# Designing a minibinder against a bacterial ubiquitin-like domain-containing protein

The target is a ubiquitin-like domain-containing protein from Bacteria.

Target sequence: MPKVELFLQVEGRRRIDLIEIDADAPVREILKLAAIPEHIKEAGLVFEVDGERPLDHEARLCDAGVGHRHRVHVHRCHQVDVSLHFNDITEKMHFPPSATVERVKRRFVEKIRMSHVDATEHALQLCGTDDRPEPDNHIGAFVSGCCSLCFDLVPIKRVEG

Starting minibinder: MNVKEVLDKATEAFGNSGVLMMAEVLEAKDDAEAAEHLKDLLANSVLSYYGARGDYDKAAEVIREVEKQESLDSVIEFMAEFLKRVAEEQ

Predicted starting complex, target first:
Amino acid sequence: MPKVELFLQVEGRRRIDLIEIDADAPVREILKLAAIPEHIKEAGLVFEVDGERPLDHEARLCDAGVGHRHRVHVHRCHQVDVSLHFNDITEKMHFPPSATVERVKRRFVEKIRMSHVDATEHALQLCGTDDRPEPDNHIGAFVSGCCSLCFDLVPIKRVEG
Amino acid sequence: MNVKEVLDKATEAFGNSGVLMMAEVLEAKDDAEAAEHLKDLLANSVLSYYGARGDYDKAAEVIREVEKQESLDSVIEFMAEFLKRVAEEQ
């Protein structure tokens, strides 16, 4: 059976694992891989990048639309409660942990009616830090435990003065 | 090129992730821990870089090379060589 190679990102860490698995394997076989920490193997859910719902554990990868070079995410949360801040504005929104940082940013800027031009000049930053996650990372990489996360929307270029 | 110079160039190529790489090296208890953390961040940044260009085969190739590095010195040397190639591709 042909194998596919996937980019795996697991709950709570930026680490990208390059995994190889049979294209006709059931989704649950991803949870058996050495790259998956033991405490996640029993309760972990498998998502494709930006997938709204976890994949069916019994579905074959090929039937679930998971192919070569796809990005997958493993997380114990079904949903992440995201607090988003821009100036005086605070919004609370819900996303699957597989949602990319860019998708979260896009949803927030639409909600606060920020122009497209202004949106391209801003980035999401983890609250209380200087950490601006890469737009293609799953937000679940920054969440463990309580299934909640906080971002500030900040200008990409910080001008003194 | 020393560690600081390499990490400064990583910030130019990968943005904020380069700053995080510097912090991870400074906070690590030993070279093995620093190497592990740096590899994690580097692979993430490589995937973002080539993924934005649609070149996932290249991303996989480079990530596999990162995974083969076993010491902090070899990770730093790999990163310096990679950053030079990225600069030349522009």
């Amino acid at each position: 059976m042909p194998k596919v190679e996937l980019f795996l990102q697991v709950e709570g860490r930026r680490r990208i694992d390059l995994i190889e698995i049979d294209a006709d394997a059931p989704v649950r076989e991803i949870l058996k891989l050495a790259a998956i920490p033991e405490h996640i193997k029993e309760a972990g859910l498998v998502f494709e990048v930006d997938g709204e719902r976890p994949l069916d554990h019994e579905a074959r990868l090929c039937d679930a639309g998971v192919g070569h070079r796809h990005r997958v995410h493993v997380h114990r949360c079904h949903q992440v409660d995201v607090s988003l801040h821009f100036n005086d504005i605070t919004e609370k929104m819900h996303f699957p942990p597989s949602a990319t940082v860019e998708r979260v940013k896009r949803r927030f800027v639409e909600k606060i009616r920020m122009s497209h031009v202004d949106a391209t000049e801003h980035a999401l930053q983890l609250c209380g830090t200087d950490d601006r996650p890469e737009p293609d990372n799953h937000i679940g990489a920054f969440v463990s435990g309580c299934c909640s996360l906080c971002f500030d929307l900040v200008p990409i270029k910080r001008v003194e003065g | 090129m020393n560690v600081k110079e390499v990490l400064d160039k990583a910030t130019e190529a990968f943005g904020n992730s380069g700053v995080l790489m510097m912090a991870e090296v400074l906070e690590a208890k030993d070279d093995a821990e620093a190497a592990e953390h740096l590899k994690d961040l580097l692979a993430n940044s490589v995937l973002s870089y080539y993924g934005a260009r649609g070149d996932y085969d290249k991303a996989a190739e480079v990530i596999r090379e990162v995974e083969k590095q076993e010491s902090l010195d070899s990770v730093i040397e790999f990163m310096a060589e990679f950053l030079k190639r990225v600069a030349e591709e522009q």

All structures and outcomes described here are computed predictions, and none has been measured in the laboratory.

## Helix 3 and the target's strands

Round 1 applies p.Leu47Ala to the starting binder, our first reference, and the result is a large predicted loss. In the reference, Leu47 on helix 3 rests against target Phe7, Ile16 and Arg71. With alanine, the complex can no longer be modelled with confidence. Alanine offers only a methyl group, so it probably leaves this largely nonpolar patch unfilled. Leu47 stays.

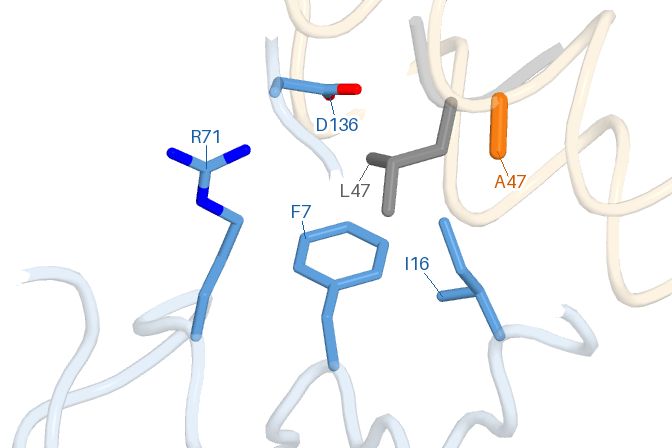
The p.Leu47Ala site with target Phe7, Ile16, Arg71 and Asp136; in the close-ups, the old side chain is gray, the new one orange and target residues blue. In every panel, a dashed line is a polar contact in that particular model; the description keeps to bonds found in a majority of the models.

## Helices 1 and 2

Round 2 combines p.Ala13Val in helix 1 with p.Gly18Ile in helix 2 and gives a better predicted binder. Neither position holds a steady contact with the target, before or after, so the contacts do not explain the gain. Larger nonpolar side chains might firm up the binder's own fold, but the two effects cannot be separated. Both mutations enter the reference.

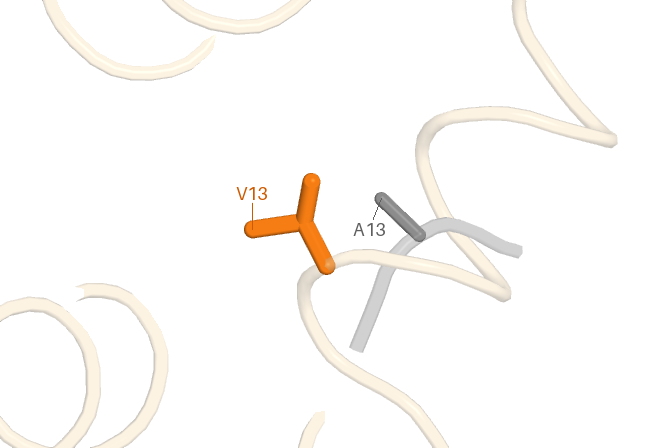
The p.Ala13Val site, with no target residue near enough to draw.

## Helix 3 and the target's loops

Round 3 introduces p.Ala43Gly, p.Asn44Tyr and p.Gly51Ser, all in helix 3, and the variant is predicted to bind far more weakly. Binder Asn44 bridges two target loops, hydrogen-bonding to the Arg14 backbone and to Asn137 while lying against Ile16. Tyrosine keeps the Ile16 contact, meets target Glu134, and hydrogen-bonds to Asp136 and the Asn137 backbone, but gives up the Arg14 bond. Binder Ser51 adds a hydrogen bond to target Asp136, position 43 still only grazes target Ile16, and binder Leu47 loses target Arg71. New hydrogen bonds evidently do not guarantee a better design. The reference stands.

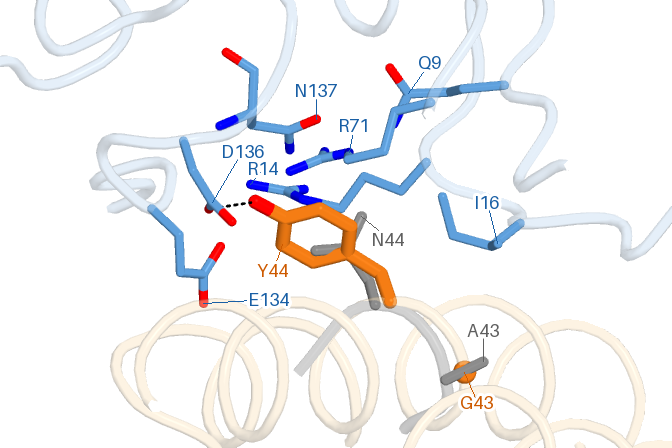
The p.Asn44Tyr and p.Ala43Gly sites, with target residues including Arg14, Ile16, Asp136 and Asn137.

In round 4, p.Ser17Gly, p.Asn44Arg and p.Glu67Arg together bring a predicted loss. Glycine removes the hydrogen bond from binder Ser17 to target Glu134. Arg44 forms a salt bridge with that glutamate, but abandons the asparagine's hydrogen bonds and puts positive charge beside target Arg14. On helix 4, where Glu67 only skimmed target Ile16 and Leu18, Arg67 bonds to the Ile16 backbone while approaching another positive residue, target Arg15. Binder Ala59 also leaves target Phe7. Lost bonds and charge repulsion could both contribute, and none of these mutations is kept.

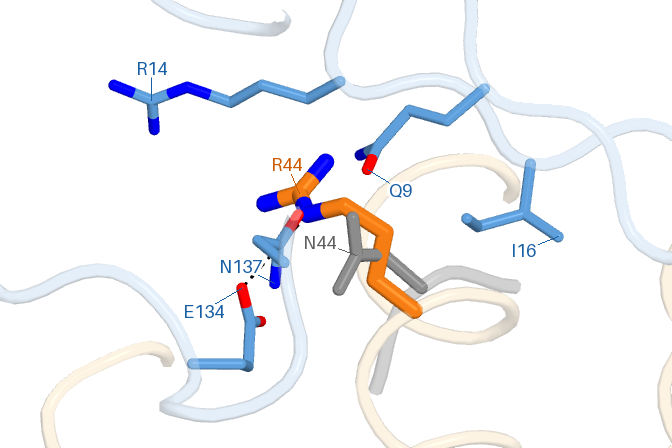
The p.Asn44Arg site with target Gln9, Arg14, Ile16, Glu134 and Asn137.

Round 5 tests p.Asn44Tyr alone, and it is a much poorer predicted binder. The ring lies against target Arg14, Glu134 and Asn137, and a hydrogen bond to Asn137 remains. The Arg14 backbone bond and the Ile16 contact are gone. Both tyrosine and arginine forfeit that backbone bond, which suggests that the site suits a short amide able to reach both loops. Asn44 is retained.

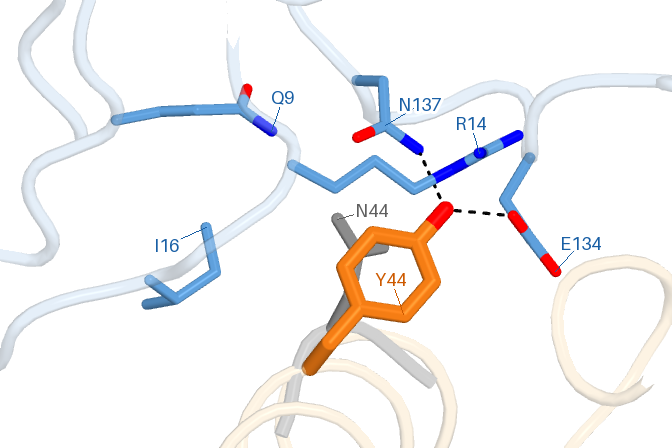
The isolated p.Asn44Tyr mutation among target Gln9, Arg14, Ile16, Glu134 and Asn137.

## Helix 1

Round 6 makes p.Thr11Ser, for a predicted gain. The mutation removes a methyl group from a helix 1 position where neither residue steadily touches the target. The contacts offer no explanation, and any effect is presumably indirect. Ser11 joins Val13 and Ile18 in the reference.

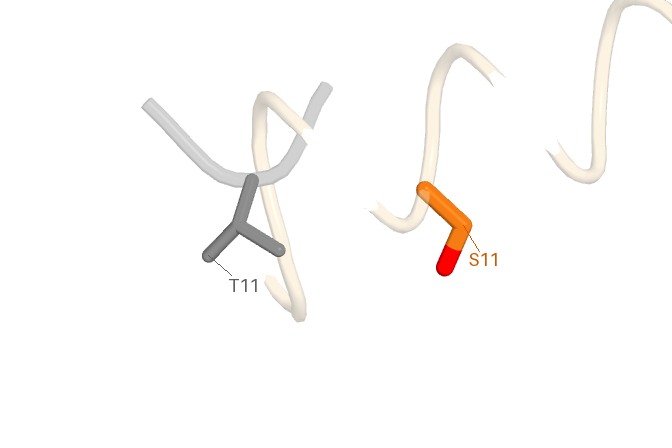
The p.Thr11Ser site, with the old binder laid onto the new pose and no target residue close enough to show.

## Helices 2 and 3 along the loops

Round 7 applies p.Asn44Tyr to this updated reference and produces a large predicted loss. Tyrosine lies against target Arg14, Glu134 and Asn137 and hydrogen-bonds to the latter two, but again lacks the Arg14 backbone bond. Its neighbours suffer too: binder Leu47 loses target Arg71, and binder Ser48 loses target Glu134 and Asp136. The bulky ring may be disturbing how helix 3 seats. The reference keeps Asn44.

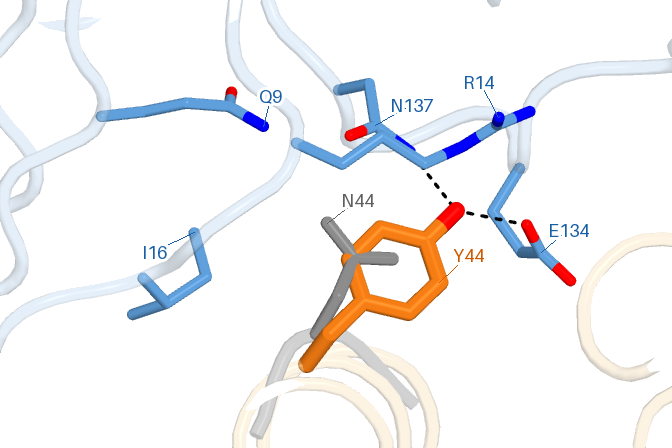
The p.Asn44Tyr mutation in the Ser11 background, with target Gln9, Arg14, Ile16, Glu134 and Asn137.

With p.Ile18Lys, p.Leu20Tyr and p.Ile63Asn, round 8 yields a far poorer predicted binder. No reliable arrangement of the complex emerges, so only the old contacts can guide us. Binder Ile18 brushes target Asp131. Binder Leu20 sits against target Thr129 and Asp131, with its backbone hydrogen-bonded to Asp131, and binder Ile63 on helix 4 covers target Phe7. Making these nonpolar residues more polar could harm the fold or either contact area. All three mutations are discarded.

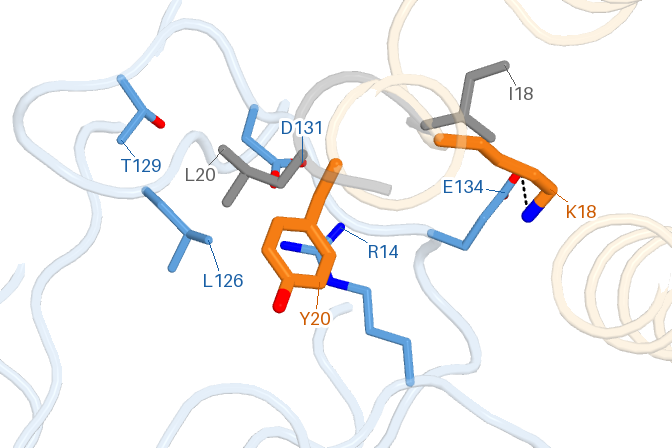
The p.Leu20Tyr and p.Ile18Lys sites with target Arg14, Leu126, Thr129, Asp131 and Glu134.

Round 9 brings p.Ser17Ala, p.Leu20Lys and p.Leu47Ile, and the predicted loss is large. Binder Ser17 had hydrogen-bonded to target Glu134 and, through its backbone, to Arg14; alanine merely grazes Arg14. Lys20 finds no steady partner despite the acidic loop that leucine touched. Ile47, branched close to the backbone, keeps target Phe7 and Ile16 but misses Arg71.

Contacts shift elsewhere as well. Binder Tyr56 moves from target Arg69 to Arg71, and binder Arg64 gains a salt bridge to target Glu20, while binder Asn44 and Ala60 stop resting against target Arg14 and Leu18, respectively. No single mutation can be blamed, and the reference is unchanged.

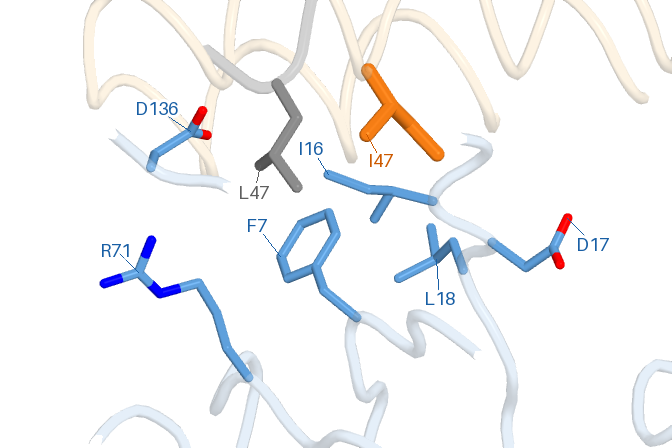
The p.Leu47Ile site, with target residues including Phe7, Ile16, Leu18 and Arg71.

## Helices 3 and 4 around target Ile16

Round 10 combines p.Ala43Gly, p.Leu47Met and p.Glu67Lys, and this design is predicted to bind more tightly. Gly43, like alanine, hardly reaches target Ile16. Flexible Met47 preserves leucine's contacts with target Phe7, Ile16 and Arg71. Where Glu67 only brushed target Ile16, Lys67 hydrogen-bonds to its backbone and forms a salt bridge with target Asp17, although it lies near the like-charged Arg15. Binder Ile63 also gains contact with target Ile16.

The salt bridge, which Arg67 did not make in round 4, is a plausible contributor, but the credit belongs to the set. All three mutations pass into the reference.

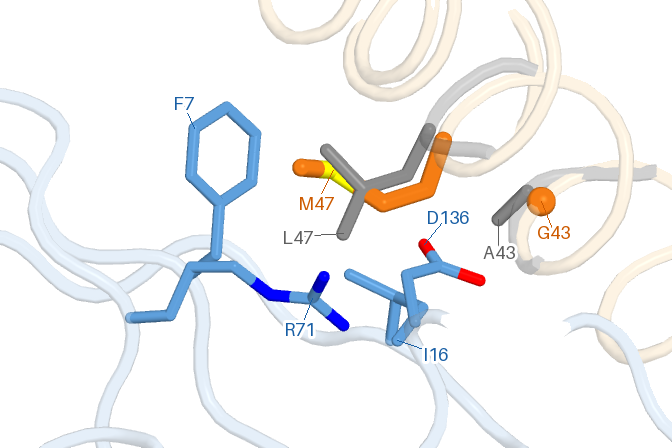
The p.Leu47Met and p.Ala43Gly sites with target Phe7, Ile16, Arg71 and Asp136.

## Helix 2 by target Arg14, and helix 4 by target Phe7

Round 11, p.Met21Asp, ends in a large predicted loss. Binder Met21 lies against target Arg14, and aspartate keeps that contact while adding a salt bridge. However, binder Val19 loses target Asp130 and Asp131, and binder Asp40 loses its salt bridge to target Arg15. A long nonpolar side chain may hold this region in place better than a short charged one, so an attractive ion pair must be judged together with its surroundings. Met21 remains.

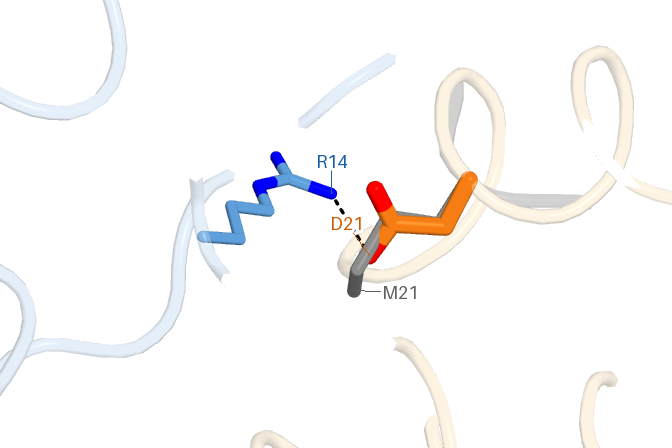
The p.Met21Asp mutation beside target Arg14.

The round 12 variant carries p.Met21Gln, p.Gly43Ala and p.Ala60Thr and is predicted to bind much more weakly. Its placement on the target is too uncertain to read contacts from. In the reference, Met21 meets target Arg14, Gly43 skims target Ile16, and Ala60 nestles against target Phe7, Leu18 and Arg69. Threonine may crowd that snug site, or glutamine may be too polar to replace methionine. Ala43 is a less obvious suspect, since earlier references contained it. Nothing is carried forward.

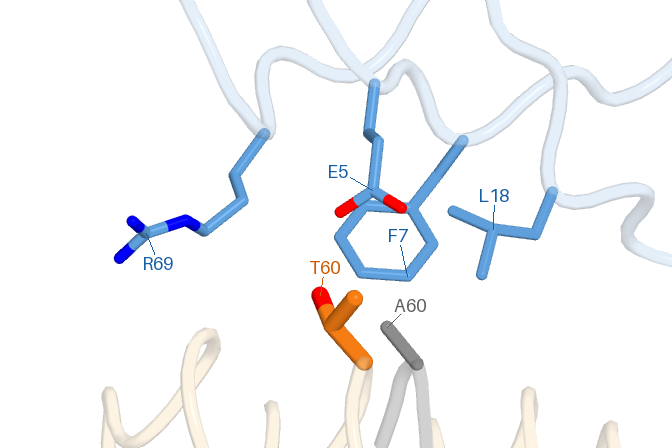
The p.Ala60Thr site with target Glu5, Phe7, Leu18 and Arg69.

## Helix 2 at the acidic loop, and the end of helix 4

Round 13 changes consecutive residues with p.Val19Ala, p.Leu20Phe and p.Met21Ser, giving a far poorer predicted binder. Binder Val19 and Leu20 had covered target Thr129, Asp130 and Asp131, each bonding to Asp131 through its backbone. Ala19 only grazes Asp130, Phe20 meets target Arg14 instead, and Ser21 scarcely reaches Arg14. Binder Asn44 also stops resting against that arginine. These side chains probably help position the backbone for its hydrogen bonds, and the reference keeps them.

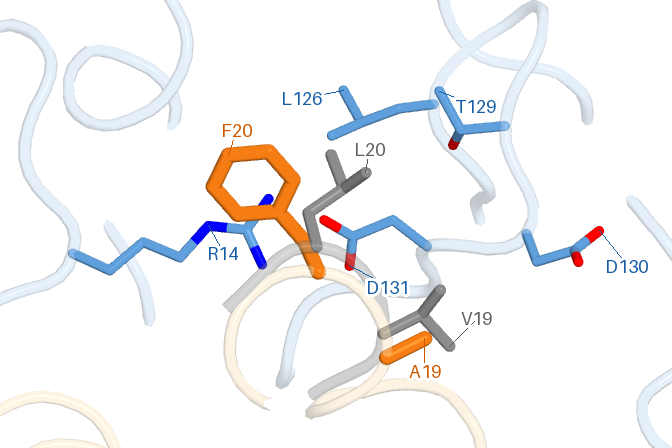
The p.Leu20Phe and p.Val19Ala sites with target Arg14, Leu126, Thr129, Asp130 and Asp131.

In round 14, p.Val19Phe alone causes a predicted loss. Phenylalanine keeps valine's contacts with target Asp130 and Asp131, including the backbone hydrogen bond. The only other difference is that binder Lys67 is no longer near target Arg15, which should if anything ease repulsion. The contacts do not account for this result. Val19 stays.

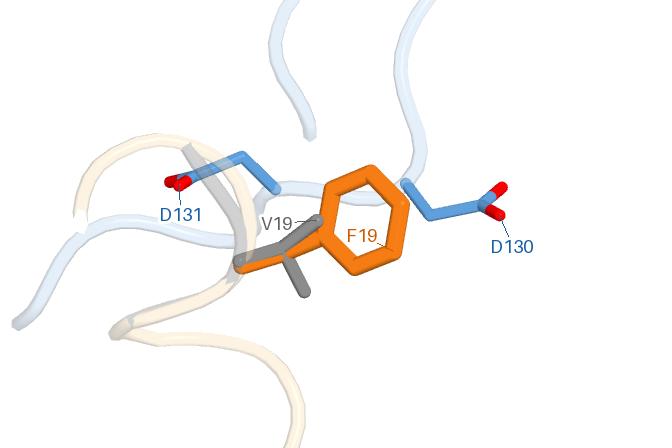
The p.Val19Phe mutation next to target Asp130 and Asp131.

Round 15 pairs p.Ser17Tyr with p.Lys67Tyr, and the design is predicted to bind more weakly. Tyr17 touches target Arg14 and Glu134 and hydrogen-bonds to Arg14, but lacks serine's bond to Glu134. Tyr67 rests against target Arg15 and Ile16 and keeps the Ile16 backbone bond, yet cannot form lysine's salt bridge to Asp17. Meanwhile, binder Asn16 and Val19 lose their backbone bonds to target Arg132 and Asp131, respectively, and Val19 leaves Asp130. The added aromatic surface apparently fails to compensate, and neither mutation is adopted.

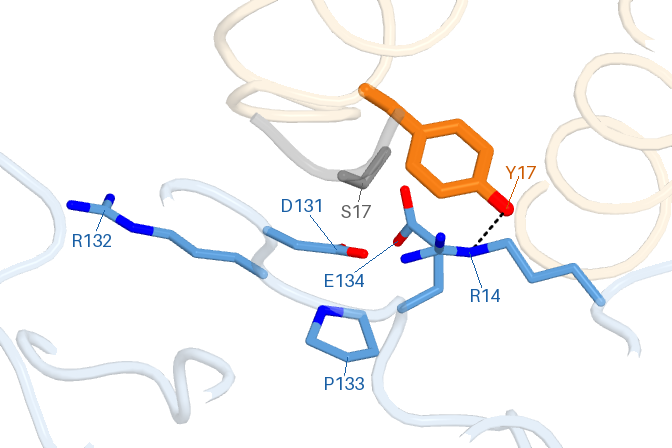
The p.Ser17Tyr site with target Arg14, Asp131, Arg132, Pro133 and Glu134.

Round 16 makes p.Lys67Phe on its own and gives a poorer predicted binder. The ring lies against target Arg15 without charge repulsion, but can make neither the Asp17 salt bridge nor the Ile16 backbone bond. Across the interface, binder Asn16 loses its backbone bond to target Arg132, and binder Ser17 loosens against target Arg14 and Glu134. Lysine's polar contacts thus seem worth the nearby positive charge, and it is retained.

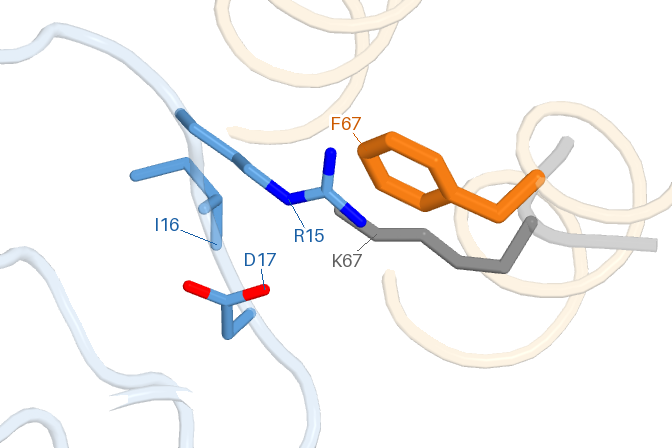
The p.Lys67Phe mutation with target Arg15, Ile16 and Asp17.

Round 17 introduces p.Asn16Phe, p.Ala59Met and p.Arg64Glu, with a large predicted loss. No trustworthy binding geometry is found. In the reference, Asn16 hydrogen-bonds to the target Asp130 backbone and pairs backbone to backbone with Arg132. Binder Ala59 touches target Phe7, while binder Arg64 lies against target Leu18 and forms a salt bridge with Glu5, despite nearby Arg69. Phenylalanine lacks the bonding amide, methionine may crowd Phe7, and glutamate would likely repel Glu5. Any of these could matter, and the reference stands.

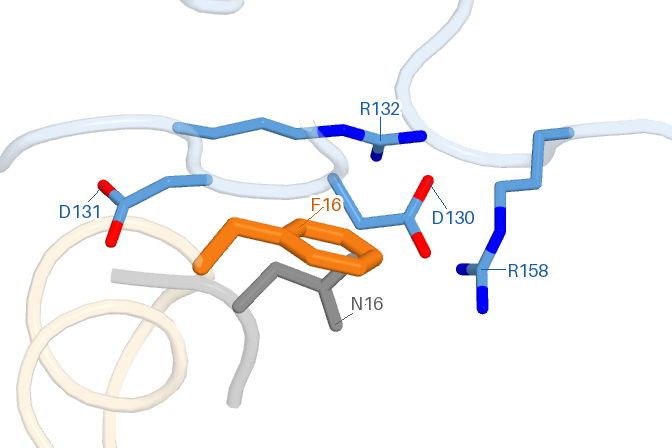
The p.Asn16Phe site, with the variant laid onto the earlier design's pose, and target Asp130, Asp131, Arg132 and Arg158.

## The whole interface

The best design is the one from round 10, carrying p.Thr11Ser, p.Ala13Val, p.Gly18Ile, p.Ala43Gly, p.Leu47Met and p.Glu67Lys. It is a far better predicted binder than the starting design, and its interface is modelled with confidence.

Final minibinder: MNVKEVLDKASEVFGNSIVLMMAEVLEAKDDAEAAEHLKDLLGNSVMSYYGARGDYDKAAEVIREVKKQESLDSVIEFMAEFLKRVAEEQ

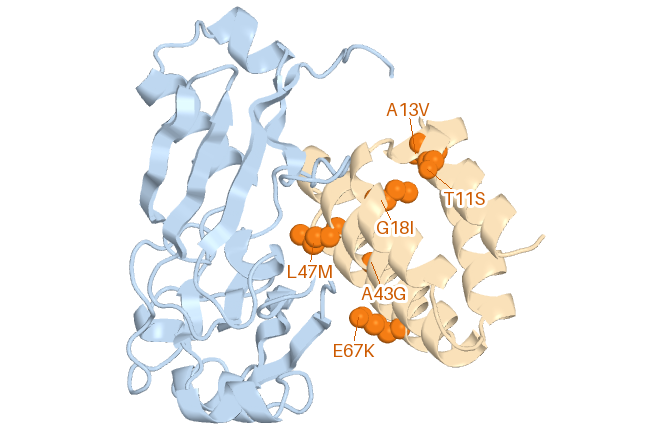
The final complex, with the target in pale blue, the binder in pale orange and side chains that differ from the start as orange spheres.

On the target's strands, the predictions favor close nonpolar cover around Phe7, Leu18 and neighbouring Ile16. Binder position 47 appears to need leucine or methionine, reaching as far as target Arg71. Binder Tyr56, Ala59, Ala60 and Ile63 complete this patch, although none is tested alone. Complementary charges surround it: binder Asp40, Asp57, Arg64 and Lys67 pair with target Arg15, Arg69, Glu5 and Asp17, respectively.

At the target's loops, the predictions favor small polar side chains. Binder Asn44 links the target Arg14 backbone to Asn137, and binder Asn16, Ser17 and Ser48 bond to the stretch from target Asp130 to Asp136. Aliphatic Val19 and Leu20 on the binder lie against that stretch, with Met21 against target Arg14. Binder Ser11, Val13 and Ile18 accompany predicted gains for reasons the contacts leave open.

The clearest things to avoid, each a predicted loss as a single mutation, are alanine at binder position 47, tyrosine at 44, aspartate at 21 and phenylalanine at 19 or 67. More generally, the predictions favor keeping the backbone hydrogen bonds along both loops over trading them for a larger ring or a new ion pair.